The target is a VRR-NUC domain-containing protein from Bacilli.

Target sequence: MAGPEKKIEDKIKKYLDSLGAYYLKVHGSMYQPSGTPDILACVNGRFIGIEVKRPDGKGRESALQKSKIKKIRSAGGVAFFAKSVEEVSAMLKHENVI

Starting antibody Fv, numbered sequentially along each chain: VH: QVQLVQSGAEVKKPGASVKVSCKASGYTFTSSNIHWVRQAPGQGLEWMGYINPRSGGTKYAQNFQDRVTMTRDTSISTAYMELSRLRSDDTAVYYCARLVLPSEDGRIEFYWGQGTTVTVSS VL: DIVMSQSPSSLSASVGDRVTITCKSSQSLYLSQYKKNALAWYQQKPGKSPKLLIYWASNRASGVPDRFSGSGSGTDFTLTISSLQPEDFATYYCQQYYAYITFGQGTKLEIK

Computed backbone of the complex, before any changes:
């Protein structure tokens, strides 16, 4: 039974498919850096990291997640929190990915 | 220093095409998009679109989508904008710009070319 | 496309006056990921390329005098010049960068 974040995550993955993106879902493990974004994607040659938030905006943004987002951005990638496909689309347009 | 140097002024007849060049220096050409903006005499700024110089991918403003082509040659760090089927109301100054959009904590940066005057008259 | 509407289209004012220019967008410019509005203000003098004044609706760009301030959120934005100087004669544009780019039609400021 999918929770609110999982439902939105699935819609985001479907949206990324429609863009021709390569992506993977990141599951926590001892072999991955802590705070890695939920979805890592390549869209039009850009490295994209997406942290999925609850649709009601009540999910927390941990200091570790914020730190990883900033590291991706400083390396020239695009990274952000999103609670909807609309937010993903807006950010990709804002960053001139699409 | 970031510089964008554009090709010289052009005079064209209606129905012709014009191709404006924009040579970039002082930064890694493929690191940011090149935008094109025009300004007709006494009029406001009109965004035409951008090109991603790494991929060659483009996004055009709806008003120009059937007439504009943006390209680049990464070996000489140069972007191009070609506008076809010219009409008299295409008379304008055409600018290229390197736009670095602000991150959450960063600042927006516009680096503008000097402009290229295109005059369309019979 | 996001439409940007500026008012007034022109105005005349004296040195020392407080001047206000408004800009309205056809949709919200609030970018929730950054908790900021993707709105910029530019100054353009005749024969010159535009100069950035304000970004994120209220942040002054480097080297811009503090008499220039921006405010507003969502769809309604304001550029204020608190004490007009002779060098402020120019045309002013708002510009959205929420999705792609759209400029307002401009406001020509004439100094008496």
């Amino acid at each position: 039974m999918a929770g609110p974040e999982k439902k939105i995550e699935d819609k985001i993955k479907k949206y990324l498919d429609s863009l021709g993106a390569y992506y993977l879902k990141v599951h926590g493990s001892m072999y991955q850096p802590s705070g890695t974004p939920d979805i890592l994607a390549c869209v039009n040659g850009r490295f994209i990291g997406i942290e999925v938030k609850r649709p009601d905006g009540k999910g927390r943004e941990s200091a570790l997640q914020k730190s990883k987002i900033k590291k991706i951005r400083s390396a020239g990638g695009v990274a952000f929190f999103a609670k909807s496909v609309e937010e993903v689309s807006a950010m990709l347009k804002h960053e001139n990915v699409i | 220093q970031v510089q964008l140097v554009q090709s010289g002024a052009e005079v064209k007849k209606p129905g012709a095409s014009v191709k404006v060049s924009c040579k970039a220096s002082g930064y890694t050409f493929t690191s940011s998009n090149i935008h094109w903006v025009r300004q007709a005499p006494g009029q406001g700024l009109e965004w035409m679109g951008y090109i991603n110089p790494r991929s060659g991918g483009t996004k055009y403003a709806q008003n120009f989508q059937d007439r504009v082509t943006m390209t680049r040659d990464t070996s000489i760090s140069t972007a191009y904008m070609e506008l076809s089927r010219l009409r008299s109301d295409d008379t304008a100054v055409y600018y290229c710009a390197r736009l670095v959009l602000p991150s959450e904590d960063g600042r927006i940066e516009f680096y503008w070319g000097q402009g290229t005057t295109v005059t369309v008259s019979s | 496309d996001i439409v940007m509407s500026q008012s007034p289209s022109s105005l005349s004012a004296s040195v020392g006056d407080r001047v206000t220019i408004t800009c309205k967008s056809s949709q919200s410019l609030y970018l929730s990921q950054y908790k900021k509005n993707a709105l910029a203000w530019y100054q353009q003098k005749p024969g010159k390329s535009p100069k950035l004044l304000i970004y994120w609706a209220s942040n002054r760009a480097s080297g811009v005098p503090d008499r220039f301030s921006g405010s507003g959120s969502g769809t309604d934005f304001t550029l204020t010049i608190s004490s007009l100087q002779p060098e402020d004669f120019a045309t002013y544009y708002c510009q959205q960068y929420y999705a792609y780019i759209t400029f307002g039609q401009g406001t020509k400021l004439e100094i008496k």

Structures and outcomes here are computed, not measured, with each mutation judged by how its predicted interface scores.

## Step 1: Light-chain Tyr100

We begin with arginine in place of light-chain Tyr100, and the result is a predicted loss. The tyrosine lies against target Lys93 and Ile98 and hydrogen-bonds to the Ile98 backbone. With arginine, the antibody cannot be placed reliably, so we can only infer that losing the ring and putting a positive charge beside a lysine suits this spot poorly. The starting design remains the current lead.

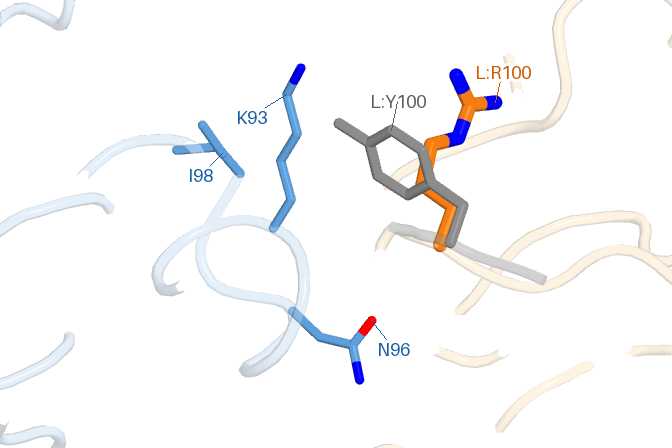
Arginine (orange) in place of light-chain Tyr100 (gray), with target Lys93, Asn96 and Ile98 in blue. Each close-up shows one of several predicted models, with close polar atoms joined by dashes; the discussion ignores those that don't recur across predictions.

## Step 2: Heavy-chain Leu101

Histidine in place of heavy-chain Leu101 ranks about level with the current lead. Leucine only grazes target His94 and Asn96, whereas histidine rests against target Glu95 and hydrogen-bonds to it. A new polar bond may do little more than repay the cost of shedding water. We keep leucine.

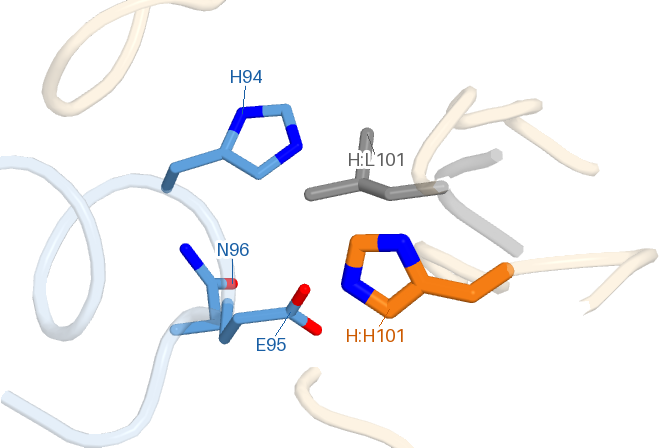
Histidine in place of heavy-chain Leu101, with target His94, Glu95 and Asn96.

## Step 3: Heavy-chain Leu101 again

Now take serine in place of heavy-chain Leu101: the ranking is again essentially unchanged. Serine makes no lasting contact, and the salt bridge from heavy-chain Glu104 to target Arg73 disappears. Apparently neither that bridge nor leucine's light touch contributes much. Leucine stays.

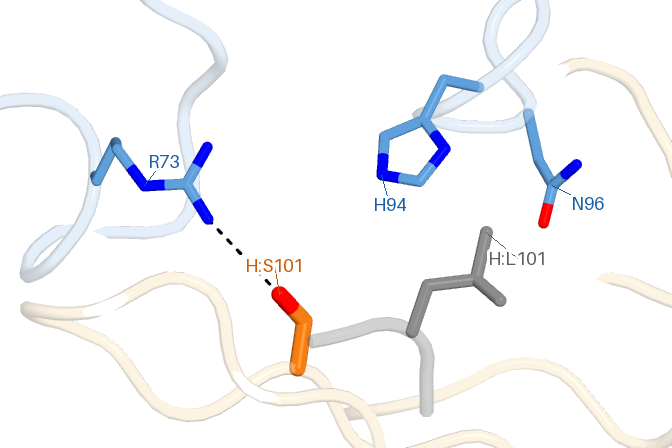
Serine in place of heavy-chain Leu101, with target Arg73, His94 and Asn96.

## Step 4: Light-chain Tyr34

With phenylalanine in place of light-chain Tyr34, the design scores below the current lead. Tyrosine sits against target Arg73 and Met91 and hydrogen-bonds to Glu95. The mutant gives no dependable binding geometry, but since only the hydroxyl is removed, that hydrogen bond is the likely missing piece. We retain tyrosine.

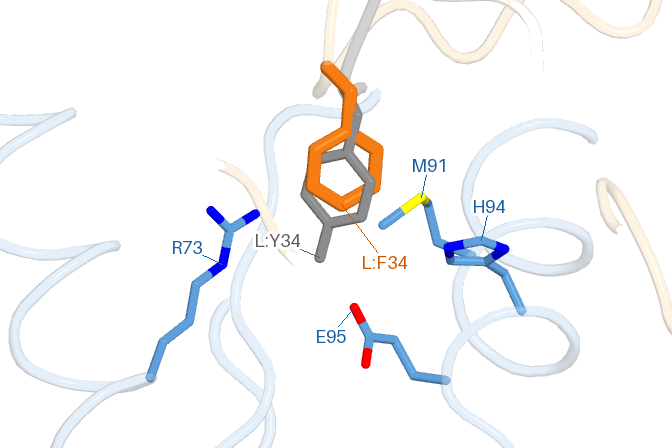
Phenylalanine in place of light-chain Tyr34, with target Arg73, Met91, His94 and Glu95.

## Step 5: Light-chain Leu31

Tyrosine in place of light-chain Leu31 ranks worse. Leucine nestles against target His94, and the larger ring may not fit there. That remains a guess, because the mutant's position on the target is uncertain. The mutation is dropped.

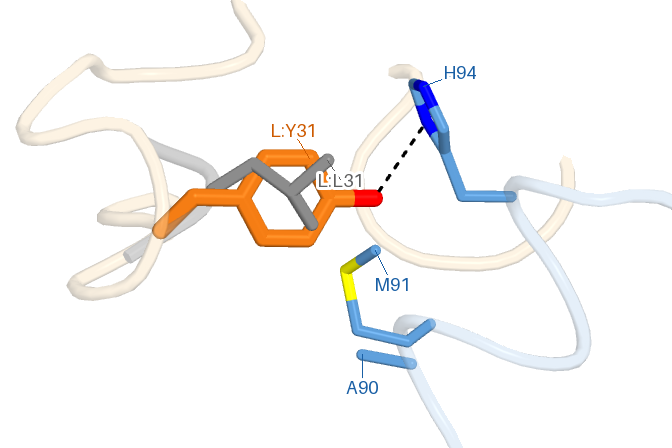
Tyrosine in place of light-chain Leu31, with target Ala90, Met91 and His94.

## Step 6: Heavy-chain Gly57

Next comes tyrosine in place of heavy-chain Gly57, in CDR-H2, and we get a predicted gain. Glycine has no persistent contact, while tyrosine reaches target Asn44 and Ile98, plausibly covering surface that was going unused.

Other hydrogen bonds appear too: heavy-chain Asn33 and His35 engage target Asn96, and heavy-chain Asn52 engages the backbone of target Asn44. Meanwhile, light-chain Ser32 lets go of target Glu87, and light-chain Tyr98 leaves target Ala90. This design becomes the current lead.

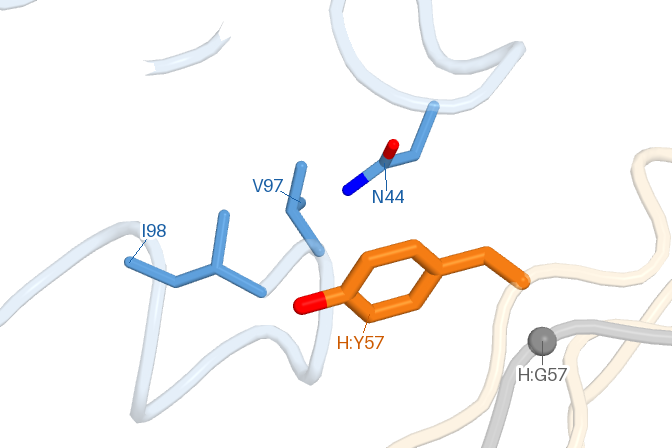
Tyrosine in place of heavy-chain Gly57, with target Asn44, Val97 and Ile98.

## Step 7: Heavy-chain His35

Putting leucine in place of heavy-chain His35 makes the design rank lower. This CDR-H1 histidine hydrogen-bonds to target Asn96, which a leucine side chain cannot do. That may be the reason, though we have no trustworthy model of the mutant complex to check. Histidine stays.

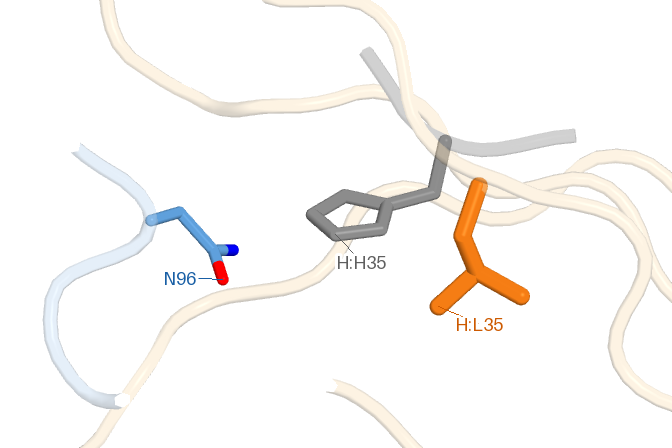
Leucine in place of heavy-chain His35, with target Asn96.

## Step 8: Light-chain Ala99

Glutamine in place of light-chain Ala99 makes no real difference to the ranking. Both residues lean on target Lys93, and the longer, polar side chain finds no additional partner. We carry on with alanine.

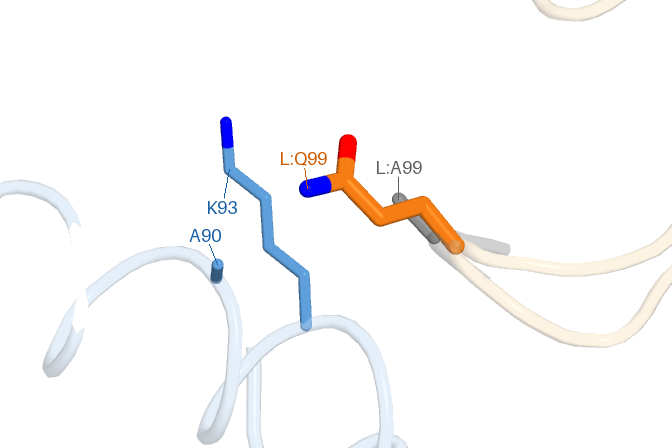
Glutamine in place of light-chain Ala99, with target Ala90 and Lys93.

## Step 9: Heavy-chain Asp105

What about glutamate in place of heavy-chain Asp105? It scores about the same. The aspartate forms a salt bridge with target Lys70 in the starting design, but only brushes it in the current lead. Glutamate holds no stable contact, and heavy-chain His35 loses its bond to target Asn96. Notice that this bond goes at little apparent cost, so it may not fully explain step 7. The current lead stands.

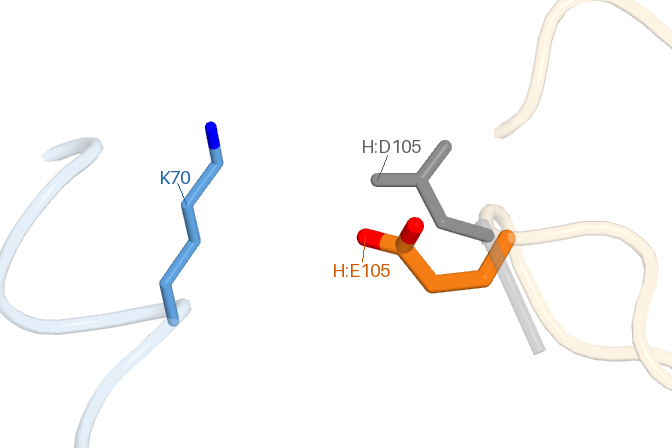
Glutamate in place of heavy-chain Asp105, with target Lys70.

## Step 10: Light-chain Gln33

Phenylalanine in place of light-chain Gln33 scores far above the current lead. Glutamine rests only on target Met91, while the ring contacts Ile69, Arg73, Phe80 and Phe81 as well. This patch is largely hydrophobic, and a flat, nonpolar side chain probably fills it much better than an amide does.

Around it, light-chain Ser32 regains its hydrogen bond to target Glu87, and light-chain Tyr34 adds one to target Arg73. Heavy-chain Asn33 switches from the backbone to the side chain of target Asn96, while heavy-chain Asn52 and Glu104 lose their links to target Asn44 and Arg73. We adopt this design as the current lead.

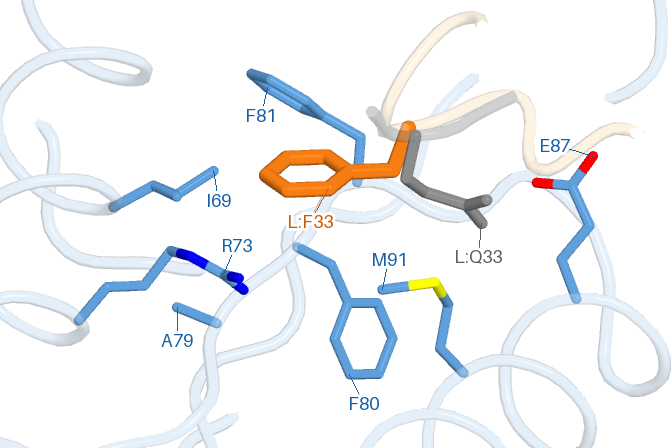
Phenylalanine in place of light-chain Gln33, with target Ile69, Arg73, Phe80, Phe81 and Met91.

## Step 11: Heavy-chain Tyr57

Asparagine in place of heavy-chain Tyr57 brings a predicted loss. The smaller residue gives up the contacts with target Asn44 and Ile98, and the antibody shifts. Heavy-chain Tyr50 loses its hold on target Asn96 and Ile98, and new contacts from heavy-chain Asn33, Asn52 and Leu101 evidently fail to compensate. The ring seems to steady this arrangement, and we keep it.

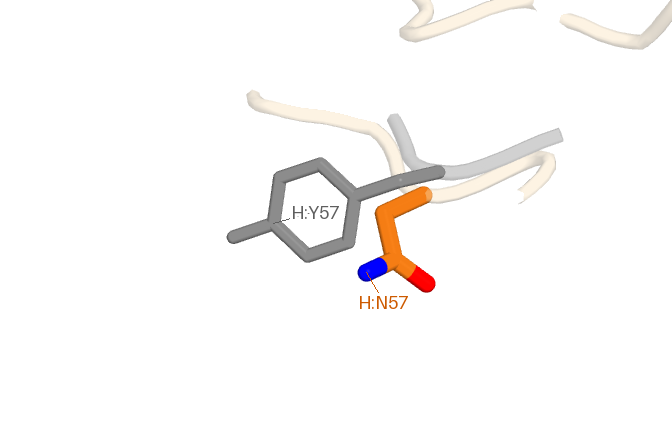
Asparagine in place of heavy-chain Tyr57, with the old binder laid onto the new pose.

## Step 12: Heavy-chain Tyr57 and light-chain Tyr100

Here we combine asparagine in place of heavy-chain Tyr57 with proline in place of light-chain Tyr100, and the pair ranks worse. Both tyrosines touch target Ile98, but neither replacement stays in contact with the target. The antibody moves, with heavy-chain Thr30 and Asn52 picking up target Asn96 as heavy-chain Tyr50 releases it. Since the asparagine is unfavorable alone, we cannot say what share belongs to proline. Neither is kept.

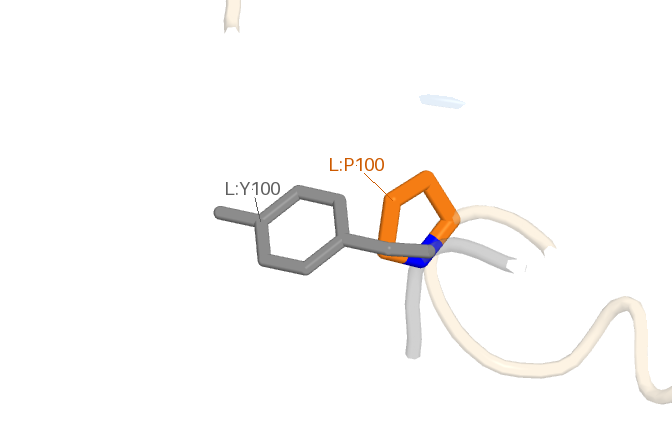
Proline in place of light-chain Tyr100, with the old binder superimposed on the new pose.

## Step 13: Light-chain Phe33

Methionine in place of light-chain Phe33 scores below the current lead. It still reaches target Arg73, Phe80, Phe81 and Met91, but misses Ile69. Being hydrophobic therefore seems only part of the story, with a broad, rigid ring fitting better than a flexible chain. Phenylalanine remains.

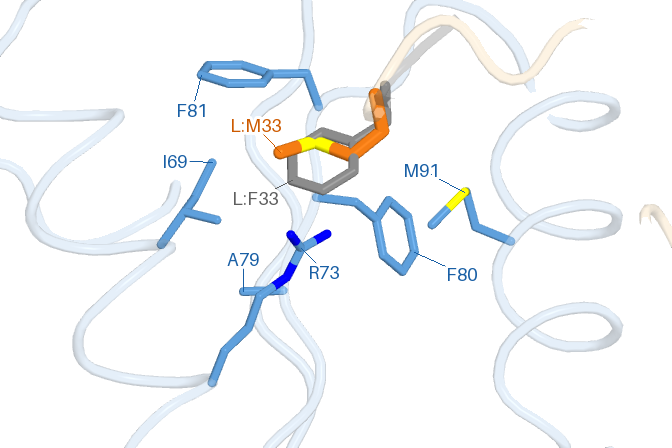
Methionine in place of light-chain Phe33, with target Ile69, Arg73, Phe80, Phe81 and Met91.

## Step 14: Light-chain Tyr97 and Tyr100

With alanine in place of light-chain Tyr97 and phenylalanine in place of light-chain Tyr100, the design ranks lower. Alanine preserves the backbone hydrogen bond to target His94 but loses the ring's packing there. Phenylalanine stays against target Lys93 but loses both packing and hydrogen bonding with Ile98. Light-chain Trp56 now meets target His94, apparently without making up the difference. Either mutation could be responsible, and we discard both.

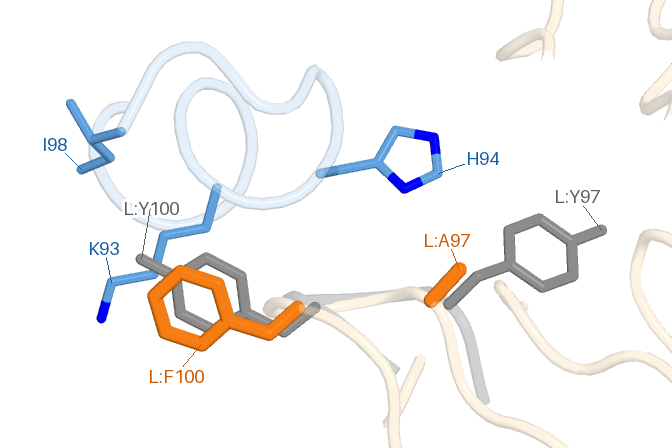
Alanine and phenylalanine in place of light-chain Tyr97 and Tyr100, respectively, with target Lys93, His94 and Ile98.

## Step 15: Light-chain Leu31 again

For isoleucine in place of light-chain Leu31, we see a predicted loss. Both isomers contact target His94, but nearby light-chain Tyr34 comes away from target Met91. Branching closer to the backbone may disturb the loop's fit. Together with step 5, this suggests a position sensitive to shape, and leucine stays.

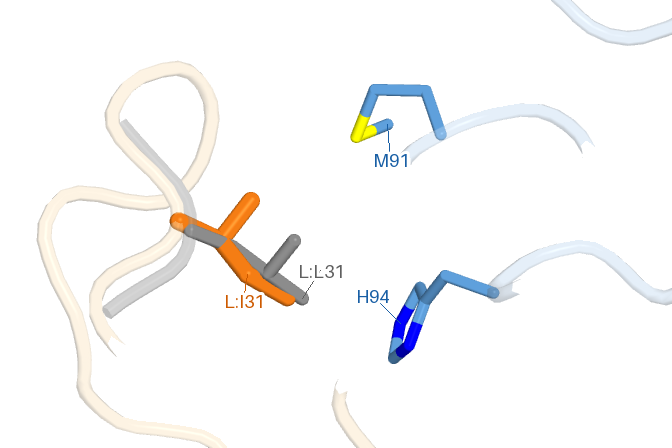
Isoleucine in place of light-chain Leu31, with target Met91 and His94.

## Step 16: Heavy-chain Leu101 and light-chain Asn37

Tyrosine in place of heavy-chain Leu101, together with leucine in place of light-chain Asn37, ranks higher. Heavy-chain Leu101 only skims target His94, Glu95 and Asn96, whereas the tyrosine settles against Lys93 and His94. Light-chain position 37 has no sustained target contact before or after.

The antibody also repositions. Heavy-chain Tyr50 trades target Asn96 for a hydrogen bond to Lys93, and heavy-chain Asn33 releases Asn96 too. Heavy-chain Arg54 meets target Asn44, and the backbone of heavy-chain Pro102 bonds to target His94. The new ring is a tempting explanation, but the light-chain leucine could act indirectly, and neither mutation is tested alone. Both are carried forward.

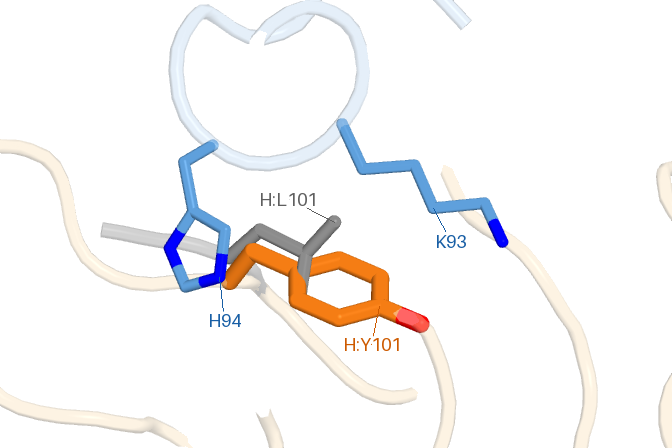
Tyrosine in place of heavy-chain Leu101, with target Lys93 and His94 and the old binder laid onto the new pose.

## What this target wants

The design from step 16 is the best overall and ranks far above the start. It carries heavy-chain Tyr57 and Tyr101, and light-chain Phe33 and Leu37.

Final sequence: VH: QVQLVQSGAEVKKPGASVKVSCKASGYTFTSSNIHWVRQAPGQGLEWMGYINPRSGYTKYAQNFQDRVTMTRDTSISTAYMELSRLRSDDTAVYYCARLVYPSEDGRIEFYWGQGTTVTVSS VL: DIVMSQSPSSLSASVGDRVTITCKSSQSLYLSFYKKLALAWYQQKPGKSPKLLIYWASNRASGVPDRFSGSGSGTDFTLTISSLQPEDFATYYCQQYYAYITFGQGTKLEIK

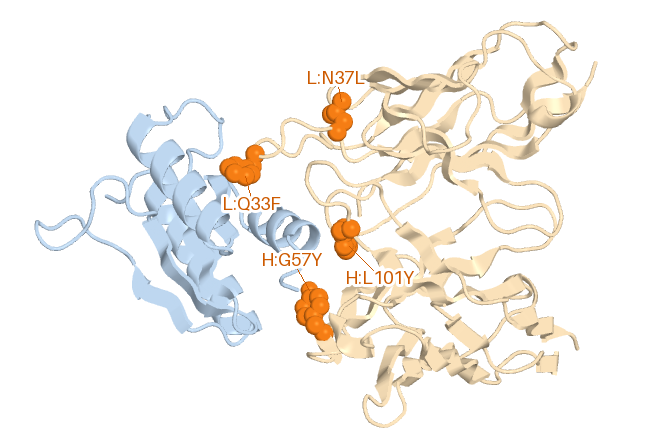
The whole final complex, with the target pale blue, the binder pale orange and the side chains that differ from the start as orange spheres.

The final interface is confidently modelled and centers on the target helix running through Glu87, Met91, Lys93, His94 and Glu95. Above all, the predictions favor an aromatic ring at light-chain position 33, covering the adjoining patch around target Ile69, Phe80 and Phe81. Beside it, they favor light-chain Tyr34, with its hydroxyl for target Glu95, and light-chain Leu31 against target His94.

Light-chain Tyr97 and heavy-chain Tyr101 also bring rings to target His94, although the evidence for each comes from paired mutations. Tyrosine is favored at heavy-chain position 57 and light-chain position 100 in the earlier arrangement, where both reach target Ile98. Neither is among the main contacts after the last shift, so their present roles are less certain.

The predictions argue against shrinking those rings, putting arginine at light-chain position 100, replacing heavy-chain His35 with leucine, or assuming that conservative swaps in CDR-L1 are harmless. Polar substitutions at loosely engaged positions make little difference. What they favor is well-fitted aromatic packing on and beside the target helix, supported by hydrogen bonds.